# Fitting a nanobody to a LuxR family regulator

A surface that mixes charged and nonpolar side chains poses two problems at once. A binder must cover the nonpolar groups closely enough to displace water, yet provide a partner for any charge it buries. The target here, a LuxR family transcriptional regulator from an unclassified Gemmatimonadota bacterium, offers such a site: a helical face of alanines and leucines among acids and lysines, with loops alongside.

Target sequence, possibly a single domain: MDRKAAIRQYKETPRTMGVAVLRNARNGKAFVFAGRDISSLINRNQAQLRLKGHSNRVLQEEWNTMGQECFTFEVVDTLTPPADAPAYDPTEDLKALEALWMEKLAPYEPAGYHRPPRIRG

Starting nanobody: QVQLVESGGGLVQAGGSLRLSCAASGIWSSIRAMGWYRQAPGKERELVAGILIRTGQTYYADSVKGRFTISRDNAKNTVYLQMNSLKPEDTAVYYCAARVPSPDNEKYWGQGTQVTVSS

Structure prediction before any mutation:
């Protein structure tokens, strides 16, 4: 496949919005994230980990010490735009969907990679 | 602000059905997600079912999947939880919650409605 054909195929392939989970199979810890192009966001997280530039310090440390073979990425849900809504902005719906998955998985320290929510009062 | 009013709770025999309603007042057009949570005595509050208001996508806890159905009626600013094949372990206070965009992005809660399933 030449370079121009590959670029055209990428542009023509629908992007999937959704939620993904990175799991450490050795200890069961999870890292949840969501985005408008979940496949690209998975690749970005993986690249950041390989380059030792991931923003989650504990996840980065465990990736470095336990090895990348201990970790899996899975798309756990997708966000489908409403029908007949060409100006749809998914930002807040993605936040809401991610929040539902955070509640389901409760991936908070020490059992996961996320900091627990602050209590607001 | 958002105010949520639950109704439809009560006492039912195992195997029976109940339909919970949650009417929202205030800024319905800003609500992005609504959900039903439940809390049994001595247990933490858990998400039972959720719905994205704009897309209609639904979520269910494994313990209720296939038995409970969440739905919305955007014309009435209301979500419902149809609870079928009820079991004694479904006994809990059921709370409605709504998520809106805001700097704090916190949930608004209803006061809760008791569901009791007798064996």
């Amino acid at each position: 496949m030449d370079r121009k054909a590959a670029i055209r195929q990428y542009k023509e392939t629908p992007r999937t919005m959704g939620v993904a989970v990175l799991r450490n199979a050795r200890n069961g810890k999870a890292f949840v994230f969501a985005g408008r192009d979940i496949s690209s966001l998975i690749n970005r997280n993986q690249a950041q980990l390989r380059l030792k530039g991931h923003s989650n310090r504990v996840l980065q440390e465990e990736w470095n010490t336990m090895g990348q073979e201990c970790f899996t990425f899975e798309v756990v849900d997708t966000l489908t735009p409403p029908a007949d809504a060409p100006a749809y902005d998914p930002t807040e719906d993605l936040k809401a969907l991610e929040a539902l998955w955070m509640e389901k998985l409760a991936p908070y320290e020490p059992a996961g990679y996320h900091r627990p929510p602050r209590i607001r009062g | 602000q958002v105010q949520l009013v639950e109704s439809g709770g009560g006492l039912v025999q195992a195997g029976g059905s109940l339909r919970l309603s949650c009417a929202a007042s205030g800024i319905w057009s800003s609500i992005r997600a609504m959900g039903w949570y439940r809390q049994a005595p001595g247990k933490e509050r858990e998400l039972v079912a959720g719905i994205l208001i704009r897309t209609g996508q639904t979520y269910y806890a494994d313990s209720v999947k296939g038995r409970f159905t969440i739905s919305r009626d955007n014309a009435k600013n209301t979500v419902y939880l149809q609870m079928n094949s009820l079991k004694p372990e479904d006994t809990a206070v059921y709370y409605c919650a709504a998520r809106v965009p805001s700097p704090d992005n916190e949930k608004y809660w209803g006061q809760g409605t008791q569901v009791t399933v007798s064996s």

All structures and binding effects here are computed rather than measured, and may be mistaken. Numbering runs sequentially along each chain, not by an antibody scheme. Each round makes substitutions in the binder and compares the result with the best design so far.

## The helical face and its neighbouring loops

In round 1, Asn105Leu is predicted to be affinity-neutral. Asn105, in the binder's CDR3, has no persistent contact, whereas leucine rests against target Lys95 and Ala96. The added nonpolar contact apparently earns little by itself, and the starting design stays.

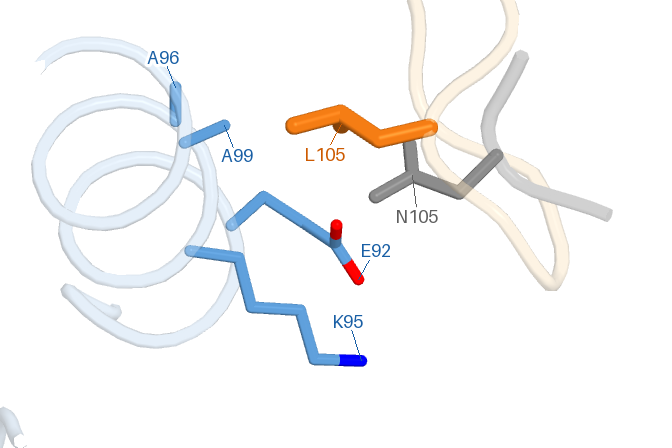
Asn105Leu near target Glu92, Lys95, Ala96 and Ala99, with the old side chain gray, the new one orange and target residues blue. In every panel, a dashed line is a polar contact in that particular model; a bond that most other predictions lack is treated as absent in the text.

Round 2 makes Pro101Tyr, and the predicted consequence for complex formation is a large loss. Both versions of this CDR3 residue lie against target Glu92, so the contacts do not explain the result. The bulky ring may fit poorly in the loop, and it is not kept.

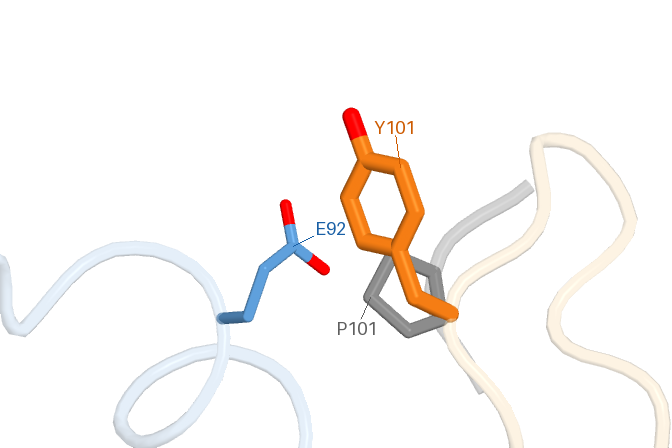
Pro101Tyr beside target Glu92.

After Leu52Ala + Thr55Gly in round 3, the binder is expected to bind far more loosely. In CDR2, Leu52 covers target Ala96 and Leu97, while Thr55 meets target Pro82. Alanine instead touches Ala96 and Leu100, and glycine only grazes Asp93. The binder shifts, and its framework Leu47 loses target Leu100. Trimming both side chains probably removes support that seats the binder, and the pair is dropped.

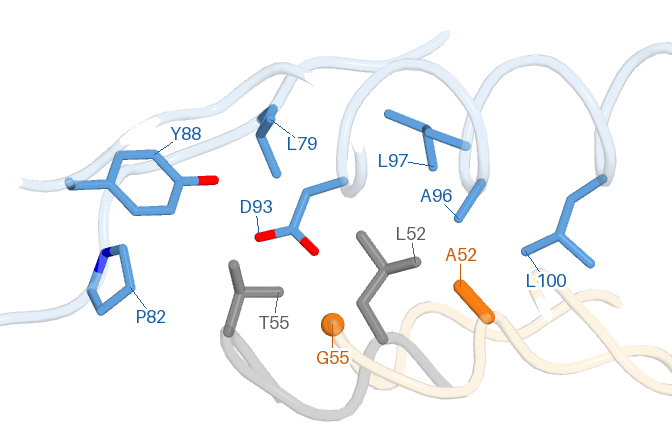
Leu52Ala + Thr55Gly with target Pro82, Asp93, Ala96, Leu97 and Leu100.

Consider Lys107His, in round 4, which worsens predicted binding. Lys107 in CDR3 forms a salt bridge with target Glu103. Histidine, shorter and mostly uncharged, makes no lasting contact, and binder Arg99 loses its own bridge to that glutamate. Reach and positive charge both seem useful, so lysine stays.

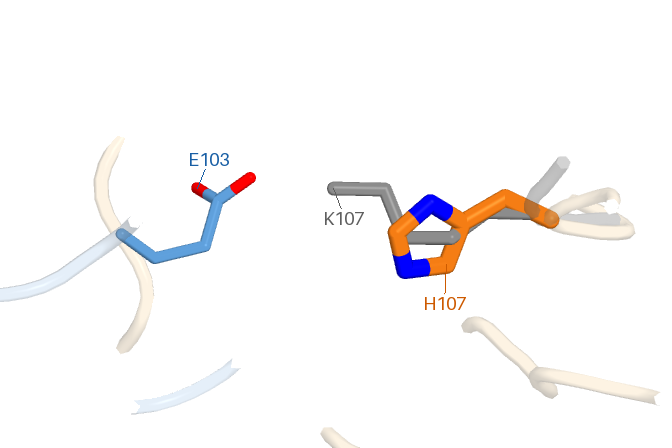
Lys107His near target Glu103.

Round 5, Leu52Phe + Arg99His, is predicted to be strongly affinity-reducing. Phenylalanine keeps leucine's contacts with target Ala96 and Leu97. In CDR3, histidine touches Ala96 but gives up arginine's contact with target Ala99 and bridge to Glu103. Binder Ser102 gains hydrogen bonds to target Glu92, while binder Arg54 loses its links to target Asp89 and Asp93. The cost cannot be divided between the substitutions, and neither is kept.

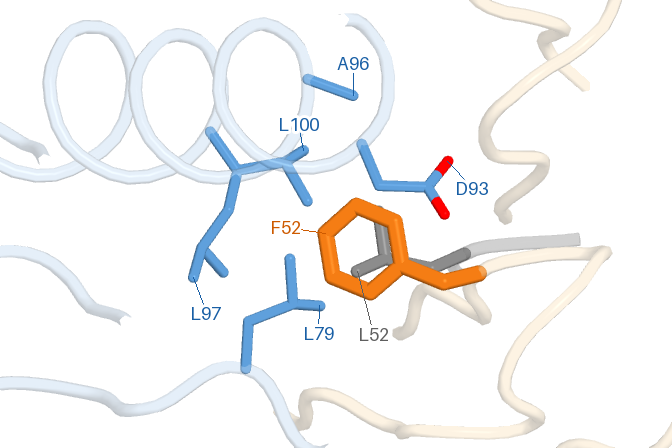
Leu52Phe among target Leu79, Asp93, Ala96, Leu97 and Leu100.

For Arg32Phe + Thr55Ile + Gln57Ala in round 6, the computed consequence is a large loss. Originally, CDR1 Arg32 lies against target Glu92 and Thr55 against Pro82, while CDR2 Gln57 touches target Leu79 and hydrogen-bonds to the backbone of Thr78 and Thr80. The variant cannot be placed reliably on the target, leaving no new contacts to interpret, and is discarded.

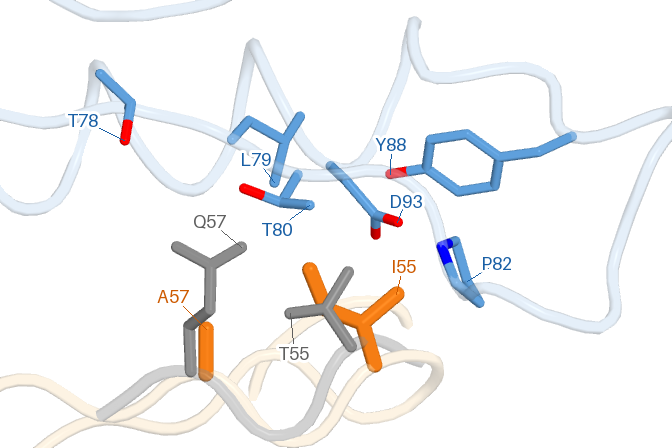
Thr55Ile + Gln57Ala by target Thr78, Leu79, Thr80 and Pro82.

After Arg32Leu + Glu106Met in round 7, the binder is expected to bind about as before. Leucine lies against target Glu92 as arginine does, which suggests that this contact needs no positive charge. CDR3 position 106 stays clear of the target in either form, and binder Leu47 loses target Leu100. The starting design stands.

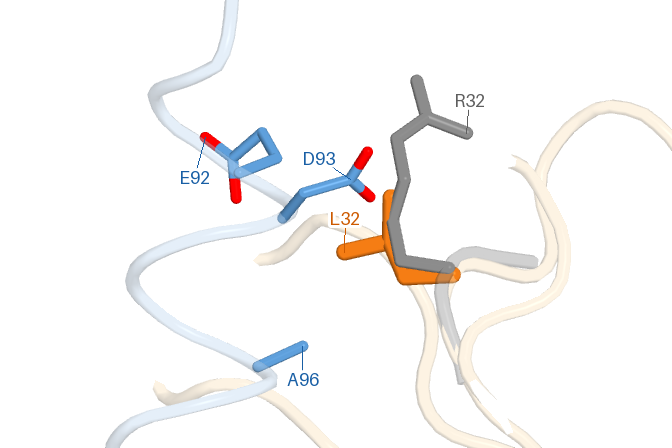
Arg32Leu near target Glu92, Asp93 and Ala96.

Round 8 brings Ala33Trp + Gln57Met + Lys107His, which greatly worsens predicted binding. No dependable binding arrangement emerges, and the set is dropped. Histidine is already unfavorable alone, and methionine cannot reproduce glutamine's hydrogen bonds. Tryptophan may also crowd the spot where CDR1 Ala33 brushes target Ala96, but this is not tested separately.

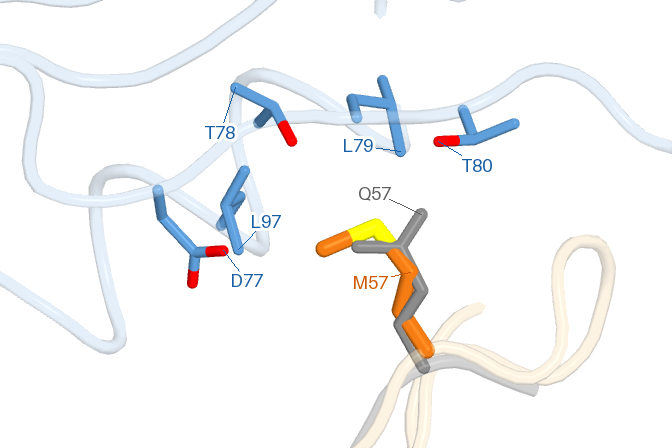
Gln57Met beside target Thr78, Leu79 and Thr80.

## The acidic residues Glu92, Asp93 and Glu103 of the target

Arg54Lys, in round 9, is predicted to be affinity-reducing. In CDR2, Arg54 forms a salt bridge with target Asp93 and a hydrogen bond to the Asp89 backbone. Lysine keeps the charge but only skims Pro82, Tyr88 and Asp93. Arginine's broad guanidinium group can serve several acceptors at once, which probably explains the difference, and it stays.

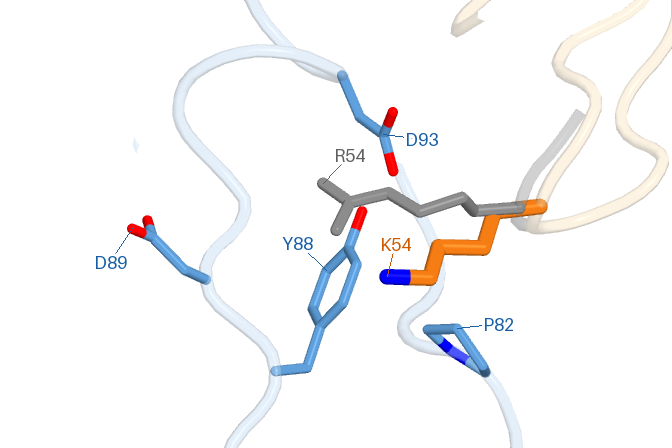
Arg54Lys with target Pro82, Tyr88, Asp89 and Asp93.

Round 10 makes Leu52Gly + Arg99Trp, with a large predicted loss in complex formation. Glycine abandons target Ala96 and Leu97, while tryptophan trades Ala99 and the Glu103 bridge for contact with Leu100. Binder Lys65 also approaches the like-charged target Lys104. Uncovered nonpolar surface and repulsion may both contribute, and the pair is dropped.

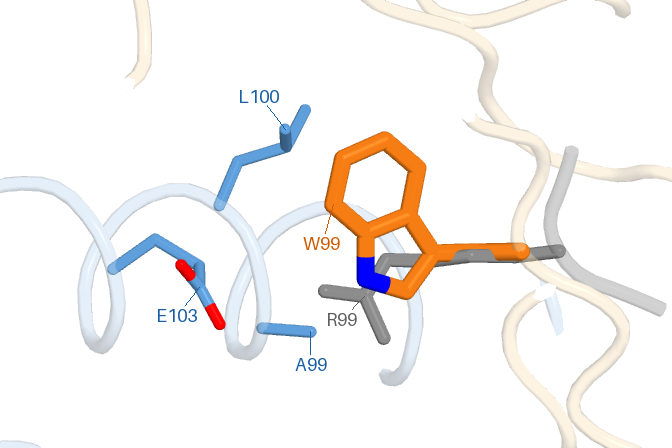
Arg99Trp near target Ala99, Leu100 and Glu103.

After Arg99Thr + Asn105Leu in round 11, the binder is expected to bind more tightly. Threonine loses arginine's contacts, and leucine only brushes target Lys95 and Ala99. Elsewhere, binder Arg32 gains a salt bridge and Ser102 a hydrogen bond to target Glu92, while binder Pro101 reaches Lys95. Since Asn105Leu alone is neutral, threonine matters in this combination, perhaps by letting CDR3 settle differently. This becomes the best design so far.

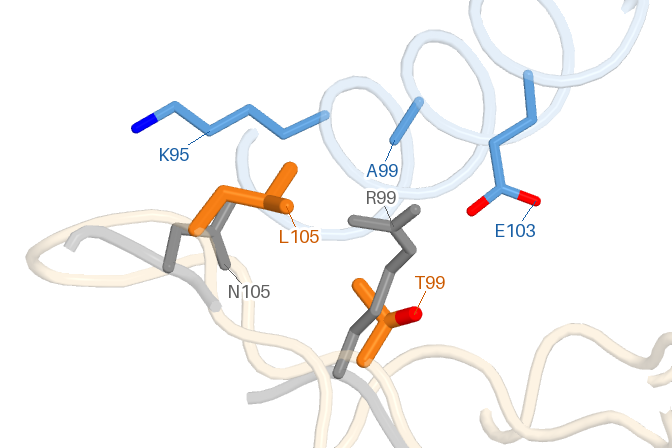
Arg99Thr + Asn105Leu with target Lys95, Ala99 and Glu103.

Consider next Ala33Asp + Thr99Arg + Pro101Ser, in round 12, which improves predicted binding. Aspartate makes fuller contact with target Ala96 than alanine does, though the contacts show no role for its charge. Arginine recovers target Ala99 and the Glu103 bridge. Serine exchanges proline's contacts with target Glu92 and Lys95 for a hydrogen bond to Glu92, a natural pairing of hydroxyl and carboxylate. Binder Ser102 loses its hydrogen bond there, but binder Leu105 reaches Glu92 and binder Asp62 bridges to target Lys104. No single substitution can be credited, and all are carried forward along with Leu105.

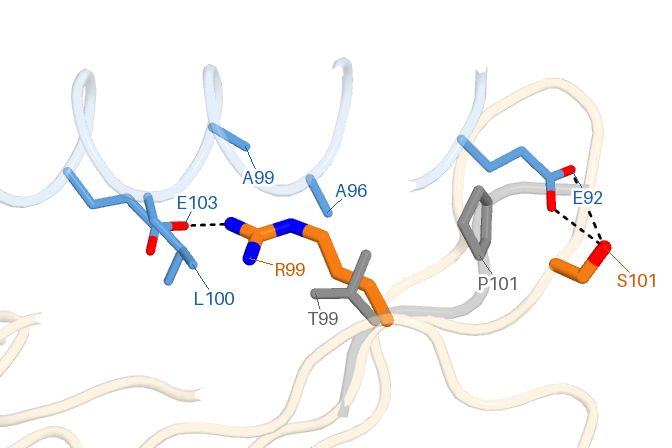
Pro101Ser + Thr99Arg near target Glu92, Ala99 and Glu103, with the old binder laid onto the new pose.

## CDR2 and the surface around it

In round 13, Tyr59Val is predicted to be affinity-enhancing. In the best design so far, this CDR2 tyrosine hydrogen-bonds to target Asp77 and touches Leu97, Leu100 and Trp101. Valine gives up Asp77 and Leu97 but sits against Leu100, Trp101 and Lys104, and binder Lys65 no longer lies close to Lys104. A compact nonpolar fit and reduced repulsion plausibly outweigh the lost hydrogen bond. Valine is carried forward.

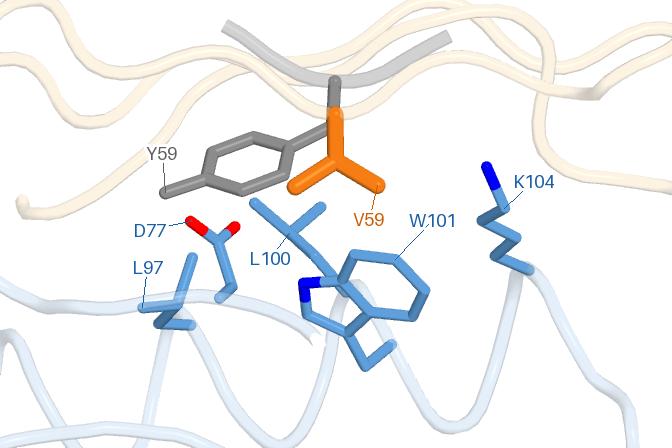
Tyr59Val among target Asp77, Leu97, Leu100, Trp101 and Lys104.

For Arg54Tyr + Arg99Tyr in round 14, the computed consequence is a loss. Tyr54 lies against target Pro82 and Tyr88 without arginine's bonds to Asp89 and Asp93, and Tyr99 offers target Glu103 a hydrogen bond in place of a salt bridge. Binder Ser101 and Leu105 also lose target Glu92. Neutral rings seem poor replacements near these acids, and the pair is dropped.

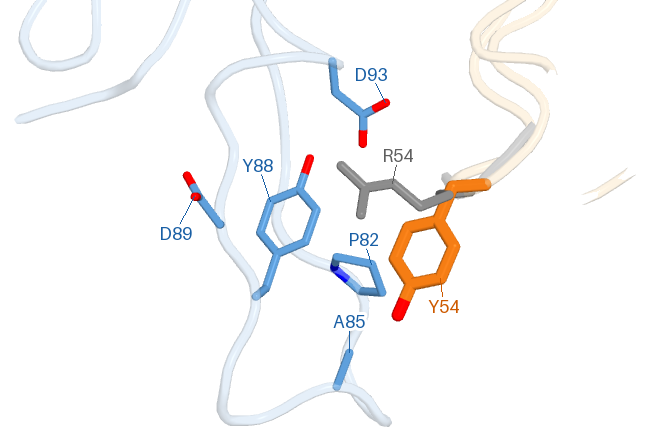
Arg54Tyr near target Pro82, Tyr88, Asp89 and Asp93.

After Arg54Lys + Arg99Ile in round 15, the binder is expected to bind more loosely. Lysine again only grazes target Asp93, isoleucine leaves target Ala99 and Glu103, and binder Ser101 and Leu105 lose target Glu92. Lysine's effect in round 9 suggests that it accounts for at least part of the loss. Both arginines stay.

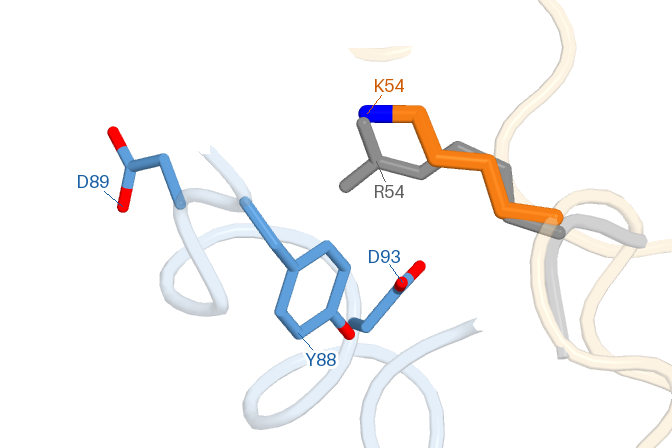
Arg54Lys beside target Tyr88, Asp89 and Asp93.

Consider Gln57Ile, in round 16, which leaves predicted binding about the same. Isoleucine forfeits the hydrogen bonds to the target backbone at Thr78 and Thr80 but keeps contact with Leu79. Nonpolar contact may compensate, or the bonds may be worth little in competition with water. Glutamine is retained.

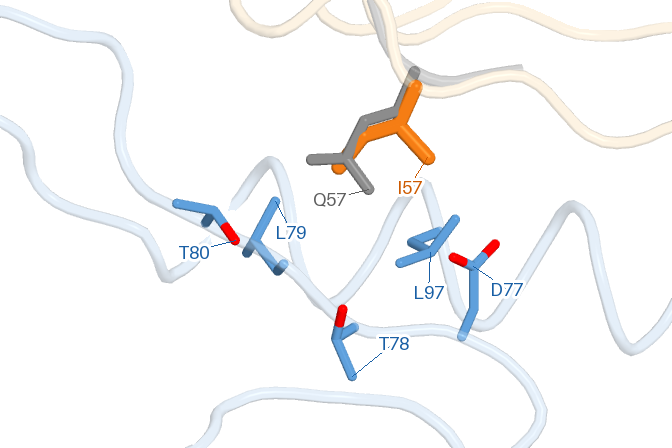
Gln57Ile beside target Thr78, Leu79 and Thr80.

## What the target asks of a binder

The best design overall comes from round 13 and differs from the start by Ala33Asp + Tyr59Val + Pro101Ser + Asn105Leu. It is predicted to bind far better, with a confidently modelled interface.

Final nanobody: QVQLVESGGGLVQAGGSLRLSCAASGIWSSIRDMGWYRQAPGKERELVAGILIRTGQTVYADSVKGRFTISRDNAKNTVYLQMNSLKPEDTAVYYCAARVSSPDLEKYWGQGTQVTVSS

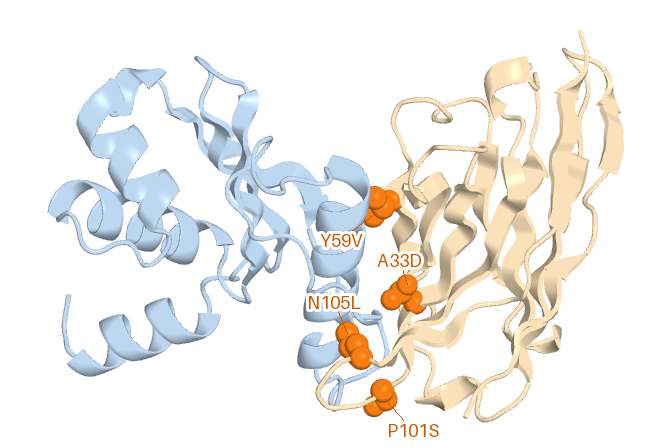
The whole final complex, with the target pale blue, the binder pale orange and side chains that differ from the start as orange spheres.

The predictions favor long, positive side chains facing the target's acids: binder Arg54 for Asp93 and the Asp89 backbone, and binder Lys107 for Glu103. Binder Arg99 and Tyr37 also engage Glu103, although round 11 shows that Arg99 is dispensable in some settings. Target Glu92 is met by binder Arg32, Ser101 and the Ser102 backbone, and target Lys104 by binder Asp62.

Over the nonpolar patch, the predictions favor aliphatic side chains of moderate size: binder Leu52 on target Ala96 and Leu97, Val59 on Leu100 and Trp101, and Leu47 on Leu100. Binder Asp33 and Leu105 also meet Ala96, though neither shows a benefit alone. Positions 32 and 57 appear to tolerate leucine and isoleucine, respectively.

The predictions argue against lysine at binder position 54, histidine at 107 and tyrosine at 101. Shrinking or enlarging Leu52 also looks risky, although it is only ever changed alongside another substitution.